# Designing a minibinder for the Fe2+ or Zn2+ uptake regulation protein of Eubacteriales

Target sequence: MDKKVAEIIQMIKSEGYRITKTREIIIRLFLETDRHLIPEEVYEQIKGKGISLPTVYRTIDILLKMGIIKELAIHHDRYYELYLFSQKKMHIHFKCNRCGTIREYSDHQVFRDMVEQRDYIEKKYQDVIEDITIMMTGICQRCRKEMNESLVTPVNP

Starting binder: GDRKYRKLYLDVMYFLMRNHPDILAKEDDEGDIDDDLADEIAREMLRENPDDKDDLINALRLMAREAPSPGERRFARIFADRIARQ

Backbone model:
């Protein structure tokens, strides 16, 4: 982890950007956390250290321009995930529109079907697909149960 | 409520990242924001959301009072005042 942080900082400095201790803390957070974050979560984790939201967004801008992270937009939310150190991977996520819970699907059958589709695309178009990220949105089982309890009642029993 | 204003403040931050990323660094004591540039940015924010002027001011003034960092409070106050002048 510390070596990866140092490598990233050196890459950013070599492109002429200034790296403060504040920006280093934000970079480390991206490397130590799950591969997707929203800026509000980043800010909430570090605001006790006196780090401002403008600084978080400036750091995100630098990381985007360097190709270290990428933006994933789902509905009205923008997510940021580590990109530079990705291997060929498949990430299937779900976000509940009601409660905001995020899950990852690793079920063997779902994964296999998506790998077959990747392999078909590579063969047909002669492209190399290095990463697949899928965000599904909907209603989680818990929220669906709550809605169904209100919907099960017959209108005039 | 405060959740609406916090969300709007995040939208302002995203707008600045997209259109004026260098101004985000000014909060870290890299200098004052030029008055003409601050006015231009305020007009751009209002063009994006012309019916949201009062909400935008309220969101920025909330952060001018409550942000943990003095630099962030000053940053938010500058833009609240500039938008209010438009």
């Amino acid at each position: 982890m510390d070596k990866k942080v140092a490598e990233i900082i050196q890459m950013i400095k070599s492109e002429g950007y200034r790296i403060t201790k504040t920006r280093e803390i934000i970079i480390r957070l991206f490397l130590e956390t799950d591969r997707h974050l929203i800026p509000e979560e980043v800010y909430e984790q570090i605001k006790g250290k006196g780090i401002s939201l403008p600084t978080v967004y400036r750091t995100i801008d630098i990381l985007l321009k360097m190709g270290i992270i990428k933006e994933l937009a789902i509905h009205h939310d923008r997510y940021y995930e580590l990109y530079l150190f990705s291997q060929k991977k498949m990430h299937i996520h779900f976000k509940c529109n009601r409660c905001g819970t995020i899950r990852e699907y690793s079920d063997h059958q779902v994964f296999r079907d998506m790998v077959e589709q990747r392999d078909y695309i590579e063969k047909k178009y002669q492209d190399v697909i290095e990463d697949i990220t899928i965000m599904m949105t909907g209603i989680c089982q818990r929220c669906r149960k709550e809605m169904n309890e209100s919907l099960v009642t017959p209108v005039n029993p | 409520g405060d959740r609406k204003y916090r969300k709007l403040y995040l939208d302002v931050m995203y707008f600045l990242m997209r259109n004026h990323p260098d101004i985000l660094a000014k909060e870290d004591d890299e200098g004052d924001i030029d008055d003409d540039l601050a006015d231009e940015i305020a007009r751009e924010m209002l063009r994006e959301n012309p019916d949201d002027k009062d909400d935008l001011i309220n969101a920025l003034r909330l952060m001018a009072r409550e942000a943990p960092s003095p630099g962030e409070r000053r940053f938010a106050r500058i833009f609240a005042d500039r938008i209010a002048r438009q």

All structures and outcomes here are computational predictions, not measurements.

## Helices 1, 2 and 5 around the target's Leu53 and Pro54

Problem: Does L10I+L24M favour binding or disfavour it?

Solution: It is predicted to disfavour binding strongly. In the parent sequence, meaning the best design so far, Leu10 rests against the target's Glu40 and Leu53, and Leu24 against its Pro54, Tyr57 and Arg58. The candidate has no reliable placement on the target. Both replacements are hydrophobic, so shape may matter, but neither can be blamed alone.

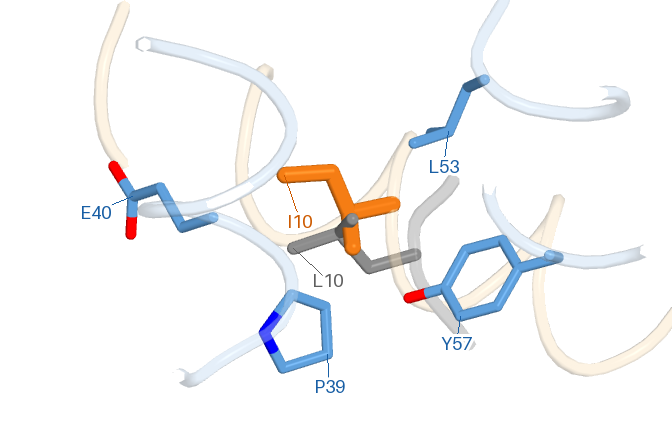
L10I near target Glu40, Leu53 and Tyr57, with the old side chain gray, the new one orange and the target blue. These views use one predicted model apiece and draw its polar contacts as dashes; the text counts only contacts that most of the models share.

Problem: Rate N19R as a modification to the binder.

Solution: Most likely neutral, by prediction, so the parent sequence stays. Neither asparagine nor arginine at this helix 1 position keeps contact with the target, which probably leaves the added charge with little to do.

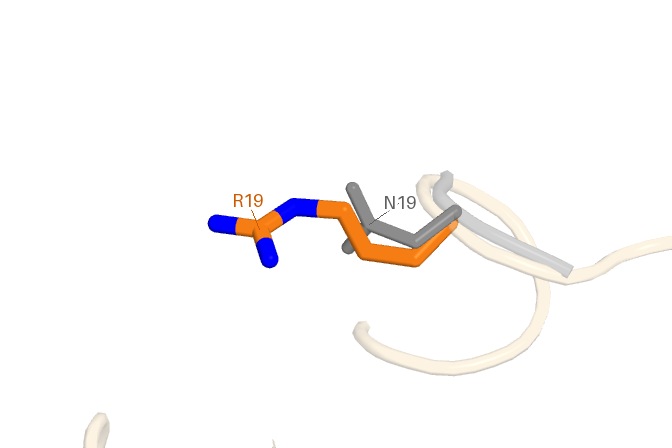
N19R, with no target residue near enough to show.

Problem: Does E72Y reduce affinity for the target?

Solution: Yes, predicted affinity falls sharply. Glu72, on binder helix 5, lies against the target's Ser52, Leu53 and Pro54, and hydrogen-bonds to its Tyr43 and the backbone of Leu53. With tyrosine, no convincing complex forms. A bulky, neutral ring probably cannot reproduce the carboxylate's hydrogen bonds.

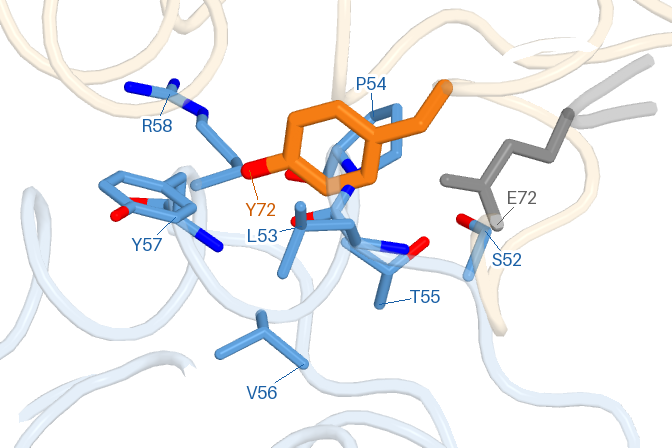
E72Y, overlaid on the parent complex, near target Ser52, Leu53 and Pro54.

Problem: Does L10F+D28Y gain or lose affinity compared with the parent sequence?

Solution: It loses a great deal of predicted affinity. The binder's Leu10 meets target Glu40 and Leu53, while its Asp28 only grazes target Arg23 and Thr55. With both made aromatic, the binding position becomes uncertain. Crowding or the lost negative charge could be responsible.

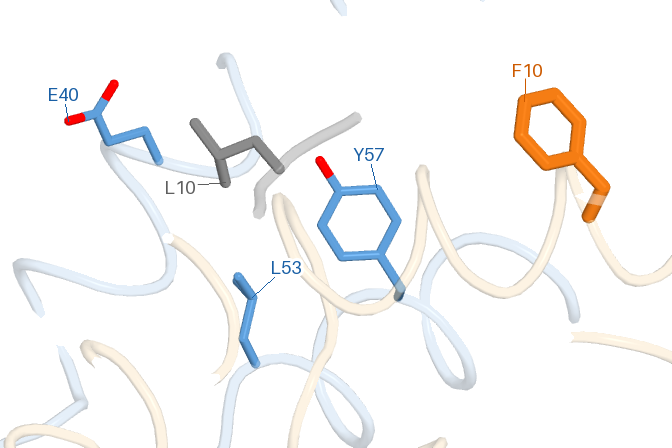
L10F, overlaid on the parent complex, near target Glu40, Leu53 and Tyr57.

Problem: Is binding favoured or disfavoured by Y14F+E27L?

Solution: Heavily disfavoured in the prediction, with no dependable complex. Binder Tyr14 sits among the target's Tyr57, Glu71 and Arg78 and hydrogen-bonds to Glu71. Binder Glu27 touches target Pro54 and hydrogen-bonds to Ser52 and Thr55. Neither new side chain can make those bonds, a plausible cause, though the two losses cannot be separated.

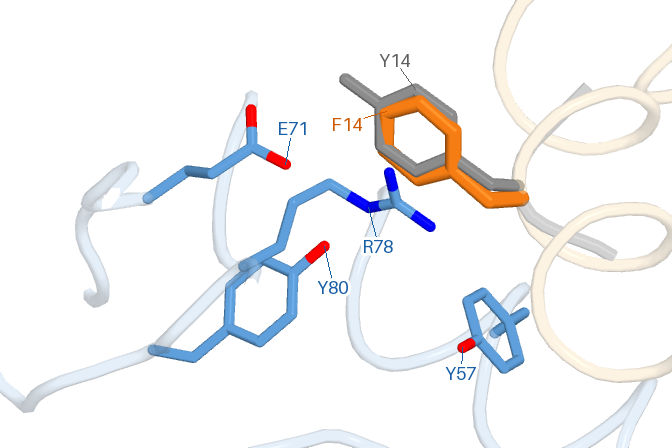
Y14F near target Tyr57, Glu71 and Arg78.

## The edge near the target's Tyr43

Problem: How does M63Y+R82K rate as a change to binding?

Solution: Beneficial, by prediction, and it becomes the parent sequence. Met63, on binder helix 4, brushes target Tyr43, whereas Tyr63 has no lasting contact. Position 82, on helix 5, has none before or after. The binder's Pro68 shifts from target Lys47 to Tyr43, but the contacts do not clearly explain the gain or assign it to either mutation.

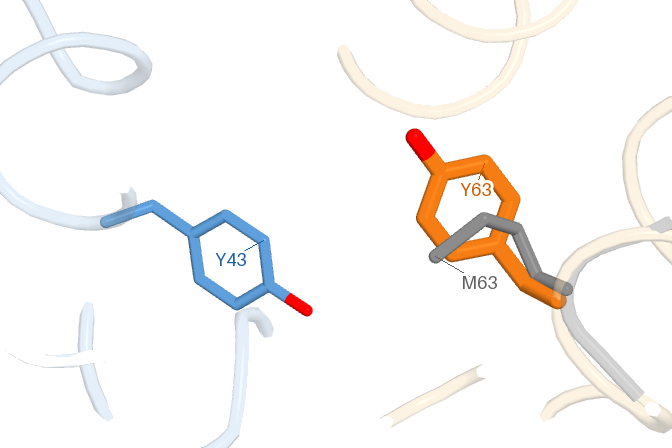
M63Y near target Tyr43.

Problem: Does P21E+P68A lower the binder's affinity?

Solution: Yes, computed affinity drops steeply, and the candidate cannot be placed reliably. Binder Pro21, in helix 2, only skims the target's Arg58, Asp61 and Lys65, while Pro68, in a binder loop, leans on target Tyr43. Proline restricts the backbone, so these replacements may loosen the local structure as well as alter contacts.

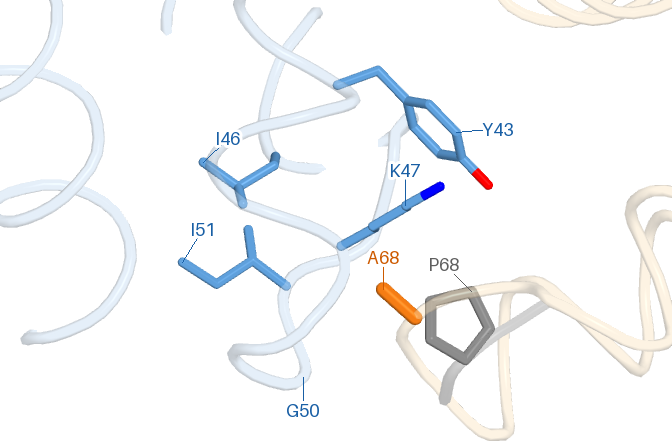
P68A near target Tyr43 and Lys47.

## Along the target helix that carries Tyr57

Problem: Explain whether L24P+E27V gains or loses affinity.

Solution: It suffers a large predicted loss, with no clear binding position. Binder Leu24 and Glu27 normally meet at target Pro54, with Glu27 also bonding to target Ser52 and Thr55. Proline may distort helix 2, and valine's side chain cannot hydrogen-bond. Either could be enough.

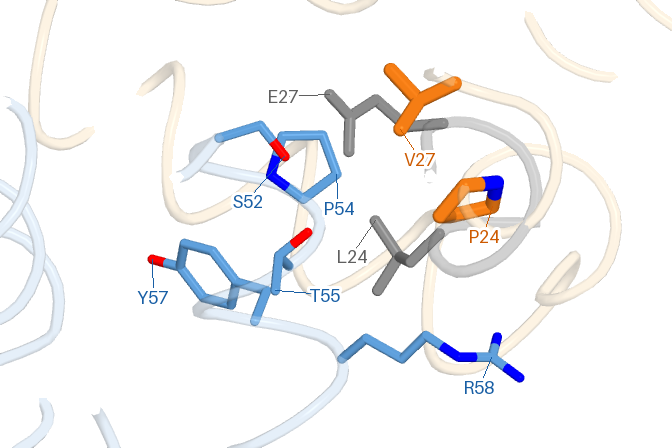
L24P+E27V near target Ser52, Pro54, Thr55, Tyr57 and Arg58.

Problem: Does M17W+E27L favour or disfavour binding?

Solution: It disfavours binding in the model. Binder Met17 contacts the target's Tyr57, Ile60 and Asp61. Tryptophan keeps these, reaches Leu64 and Tyr80, and hydrogen-bonds to Asp61. Binder Leu27 still touches target Pro54 but gives up the bonds to Ser52 and Thr55, although binder Asp28 picks up Ser52. Helix 1 also loses some packing against target Leu53 and Tyr57. These losses may outweigh the tryptophan's wider reach.

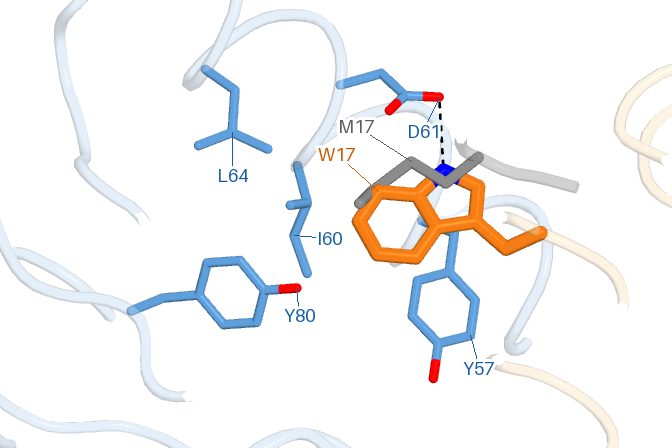
M17W near target Tyr57, Ile60, Asp61, Leu64 and Tyr80.

Problem: Rate L24H+Y63F for its effect on binding.

Solution: Very harmful, according to the prediction, which yields no trustworthy complex. Binder Tyr63 has no stable contact to lose, whereas Leu24 covers the target's Pro54, Tyr57 and Arg58. A polar histidine in that packing site is the likelier cause, though it is not tested alone.

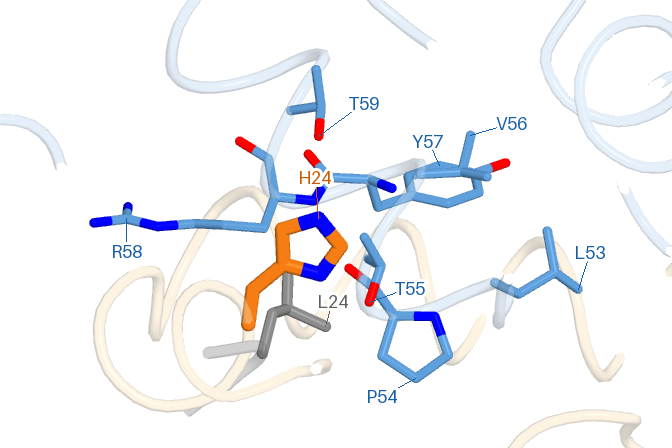
L24H, overlaid on the parent complex, near target Pro54, Tyr57 and Arg58.

Problem: Does L10G reduce affinity?

Solution: Yes, modelled affinity decreases greatly, and the binder's placement is uncertain. Glycine removes the side chain that touches the target's Glu40, Leu53 and Tyr57, and it tends to destabilise helices. This particular parent sequence may depend on that packing or rigidity.

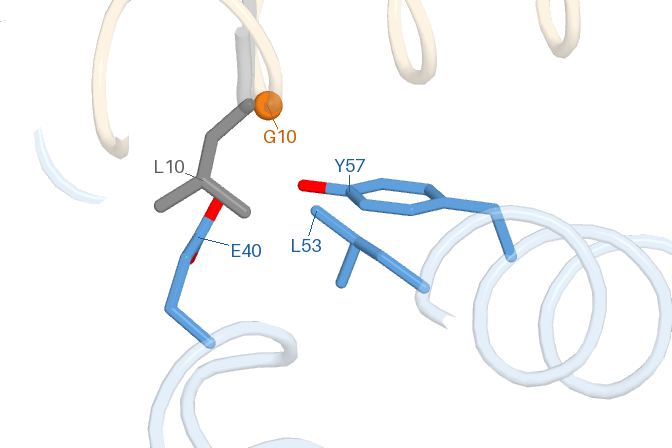
L10G near target Glu40, Leu53 and Tyr57.

Problem: Compared with the parent sequence, does M17L+E72R gain or lose affinity?

Solution: It is predicted to lose heavily, and no credible complex emerges. Leucine puts a branched side chain where binder Met17 fits against target Tyr57, Ile60 and Asp61. Arginine reverses the charge of binder Glu72 and cannot accept its hydrogen bond from the target's Leu53 backbone. Given E72Y, losing the glutamate may be sufficient.

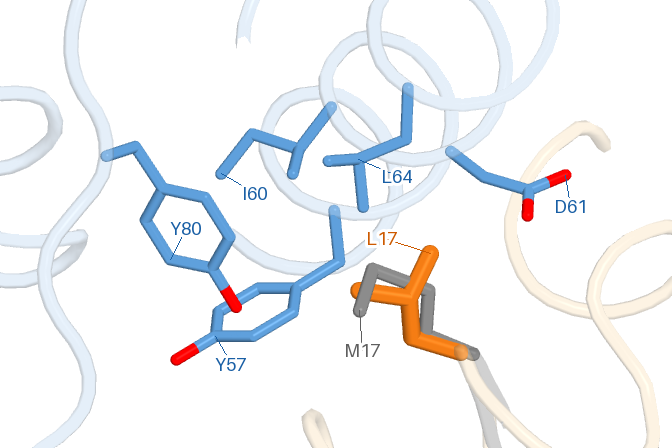
M17L, overlaid on the parent complex, near target Tyr57, Ile60 and Asp61.

## The end of helix 2 and the target's Arg18

Problem: Does G31E work for binding or against it?

Solution: For it, in the prediction, and the mutation joins the parent sequence. Neither glycine nor glutamate at this loop position holds a target contact. However, binder Asp29 gains a salt bridge to target Arg18, while binder Pro68 leaves target Tyr43. The benefit may be indirect, through a steadier loop or more negative charge near the arginine.

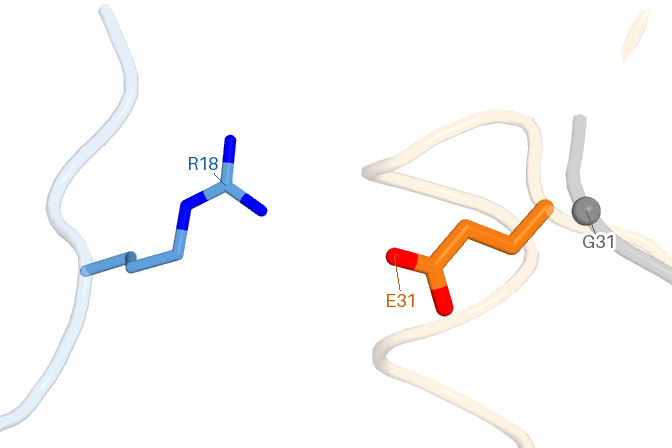
G31E near target Arg18.

Problem: How should D29F be rated?

Solution: As very harmful to predicted binding. Binder Asp29 pairs with target Arg18, whereas phenylalanine settles against target Pro54. Binder Glu27 loses its contacts with target Ser52 and Pro54, and binder Asp28 its hydrogen bond to target Thr20. The new hydrophobic contact seems a poor exchange for this polar network.

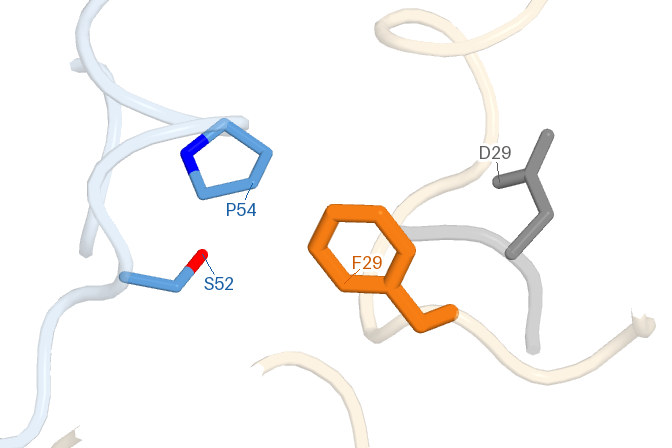
D29F near target Ser52 and Pro54, with the parent binder overlaid on the new complex.

## Helix 1 between the target's Glu40 and Arg78

Problem: Is affinity reduced by L10G+F15I?

Solution: Yes, the computed reduction is large. Binder Gly10 only grazes target Glu40, Leu53 and Tyr57, where leucine rests against the first two. Binder position 15 has no persistent contact either way. On helix 2, Leu24 gains a backbone hydrogen bond to target Arg58, but Ala25 leaves that arginine and Glu27 leaves target Ser52 and Pro54. This suggests that the binder sits differently.

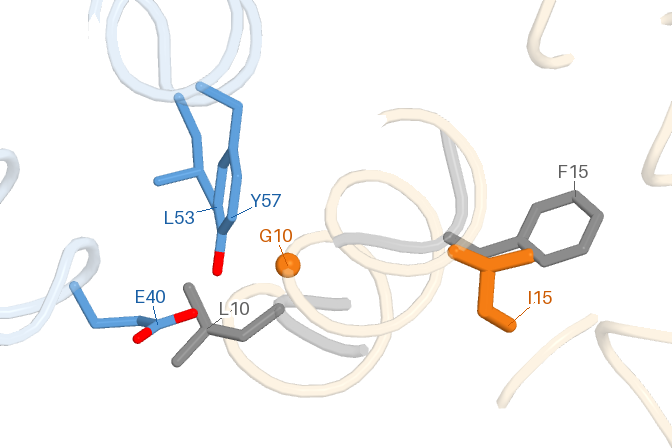
L10G+F15I near target Glu40, Leu53 and Tyr57.

Problem: Explain whether affinity is gained or lost with Y14D+E72L.

Solution: Much of the predicted affinity is lost, along with any reliable placement. Aspartate removes the binder ring lying against target Tyr57 and Arg78 and puts a like charge near target Glu71. Leucine cannot make binder Glu72's hydrogen bonds to target Tyr43 and the Leu53 backbone. Both mutations could contribute.

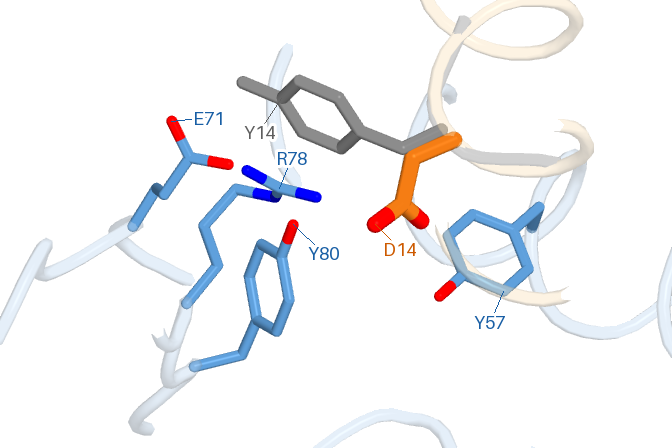
Y14D, overlaid on the parent complex, near target Tyr57, Glu71 and Arg78.

Problem: Does D2N+L10G favour binding or disfavour it?

Solution: It favours predicted binding and becomes the parent sequence. Binder position 2 has no lasting contact before or after. Gly10 trades leucine's packing for glancing contact with the target's Glu40, Leu53, Tyr57 and Arg78. Binder Arg6 now meets target Glu44, and binder Tyr63 meets target Tyr43, although binder Lys7 approaches the like-charged target Arg78 and binder Asp28 loses target Thr20.

Glycine may let helix 1 settle differently. Yet L10G fares very poorly both alone, before G31E, and alongside F15I. Its effect appears to depend on the surrounding sequence, and neither mutation here can take sole credit.

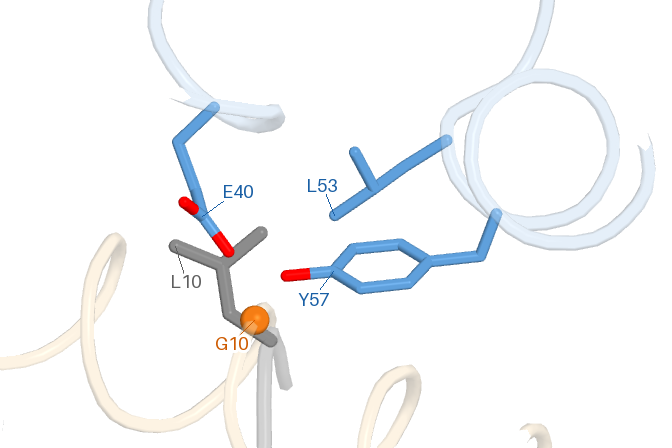
L10G near target Glu40, Leu53 and Tyr57.

## The whole interface

The best design carries D2N+L10G+G31E+M63Y+R82K. It is predicted to bind far better than the starting binder, with a confidently modelled interface.

Final sequence: GNRKYRKLYGDVMYFLMRNHPDILAKEDDEEDIDDDLADEIAREMLRENPDDKDDLINALRLYAREAPSPGERRFARIFADKIARQ

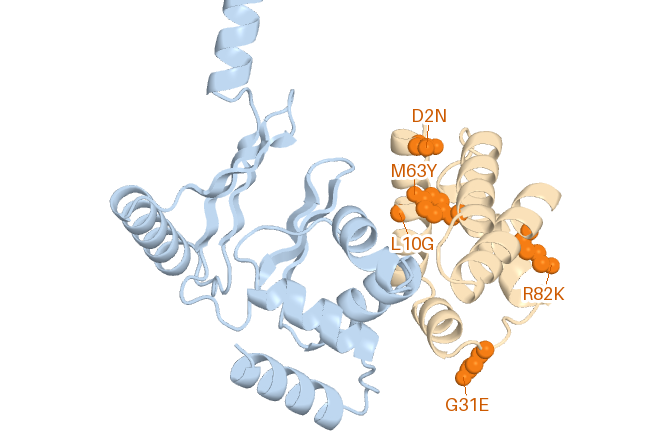
The final complex, with the target pale blue, the binder pale orange and side chains that differ from the start as orange spheres.

The predictions favour a hydrophobic binder surface along the target helix running from Leu53 to Leu64. Binder Tyr9, Met13, Met17, Leu24 and Phe75 supply it, covering the target's Leu53, Pro54, Tyr57, Ile60 and Leu64.

Around that surface, they favour specific polar partners. Binder Glu72 bonds to target Tyr43 and the Leu53 backbone, binder Glu27 to target Ser52 and Thr55, and binder Tyr14 to target Glu71. Acidic side chains suit the target's arginines: binder Asp11 pairs with Arg78, Asp28 with Arg18 and Arg23, and Asp29 with Arg18. Single mutations give the clearest support for keeping Glu72 and Asp29 and for adding Glu31.

The predictions argue against making those polar side chains hydrophobic, and against replacing Leu24 or the prolines at 21 and 68, although much of that evidence comes from paired mutations. They favour glycine at binder position 10 in only one sequence context. Every computed gain leaves the polar anchors, Met17 and Leu24 in place and adjusts the binder around them.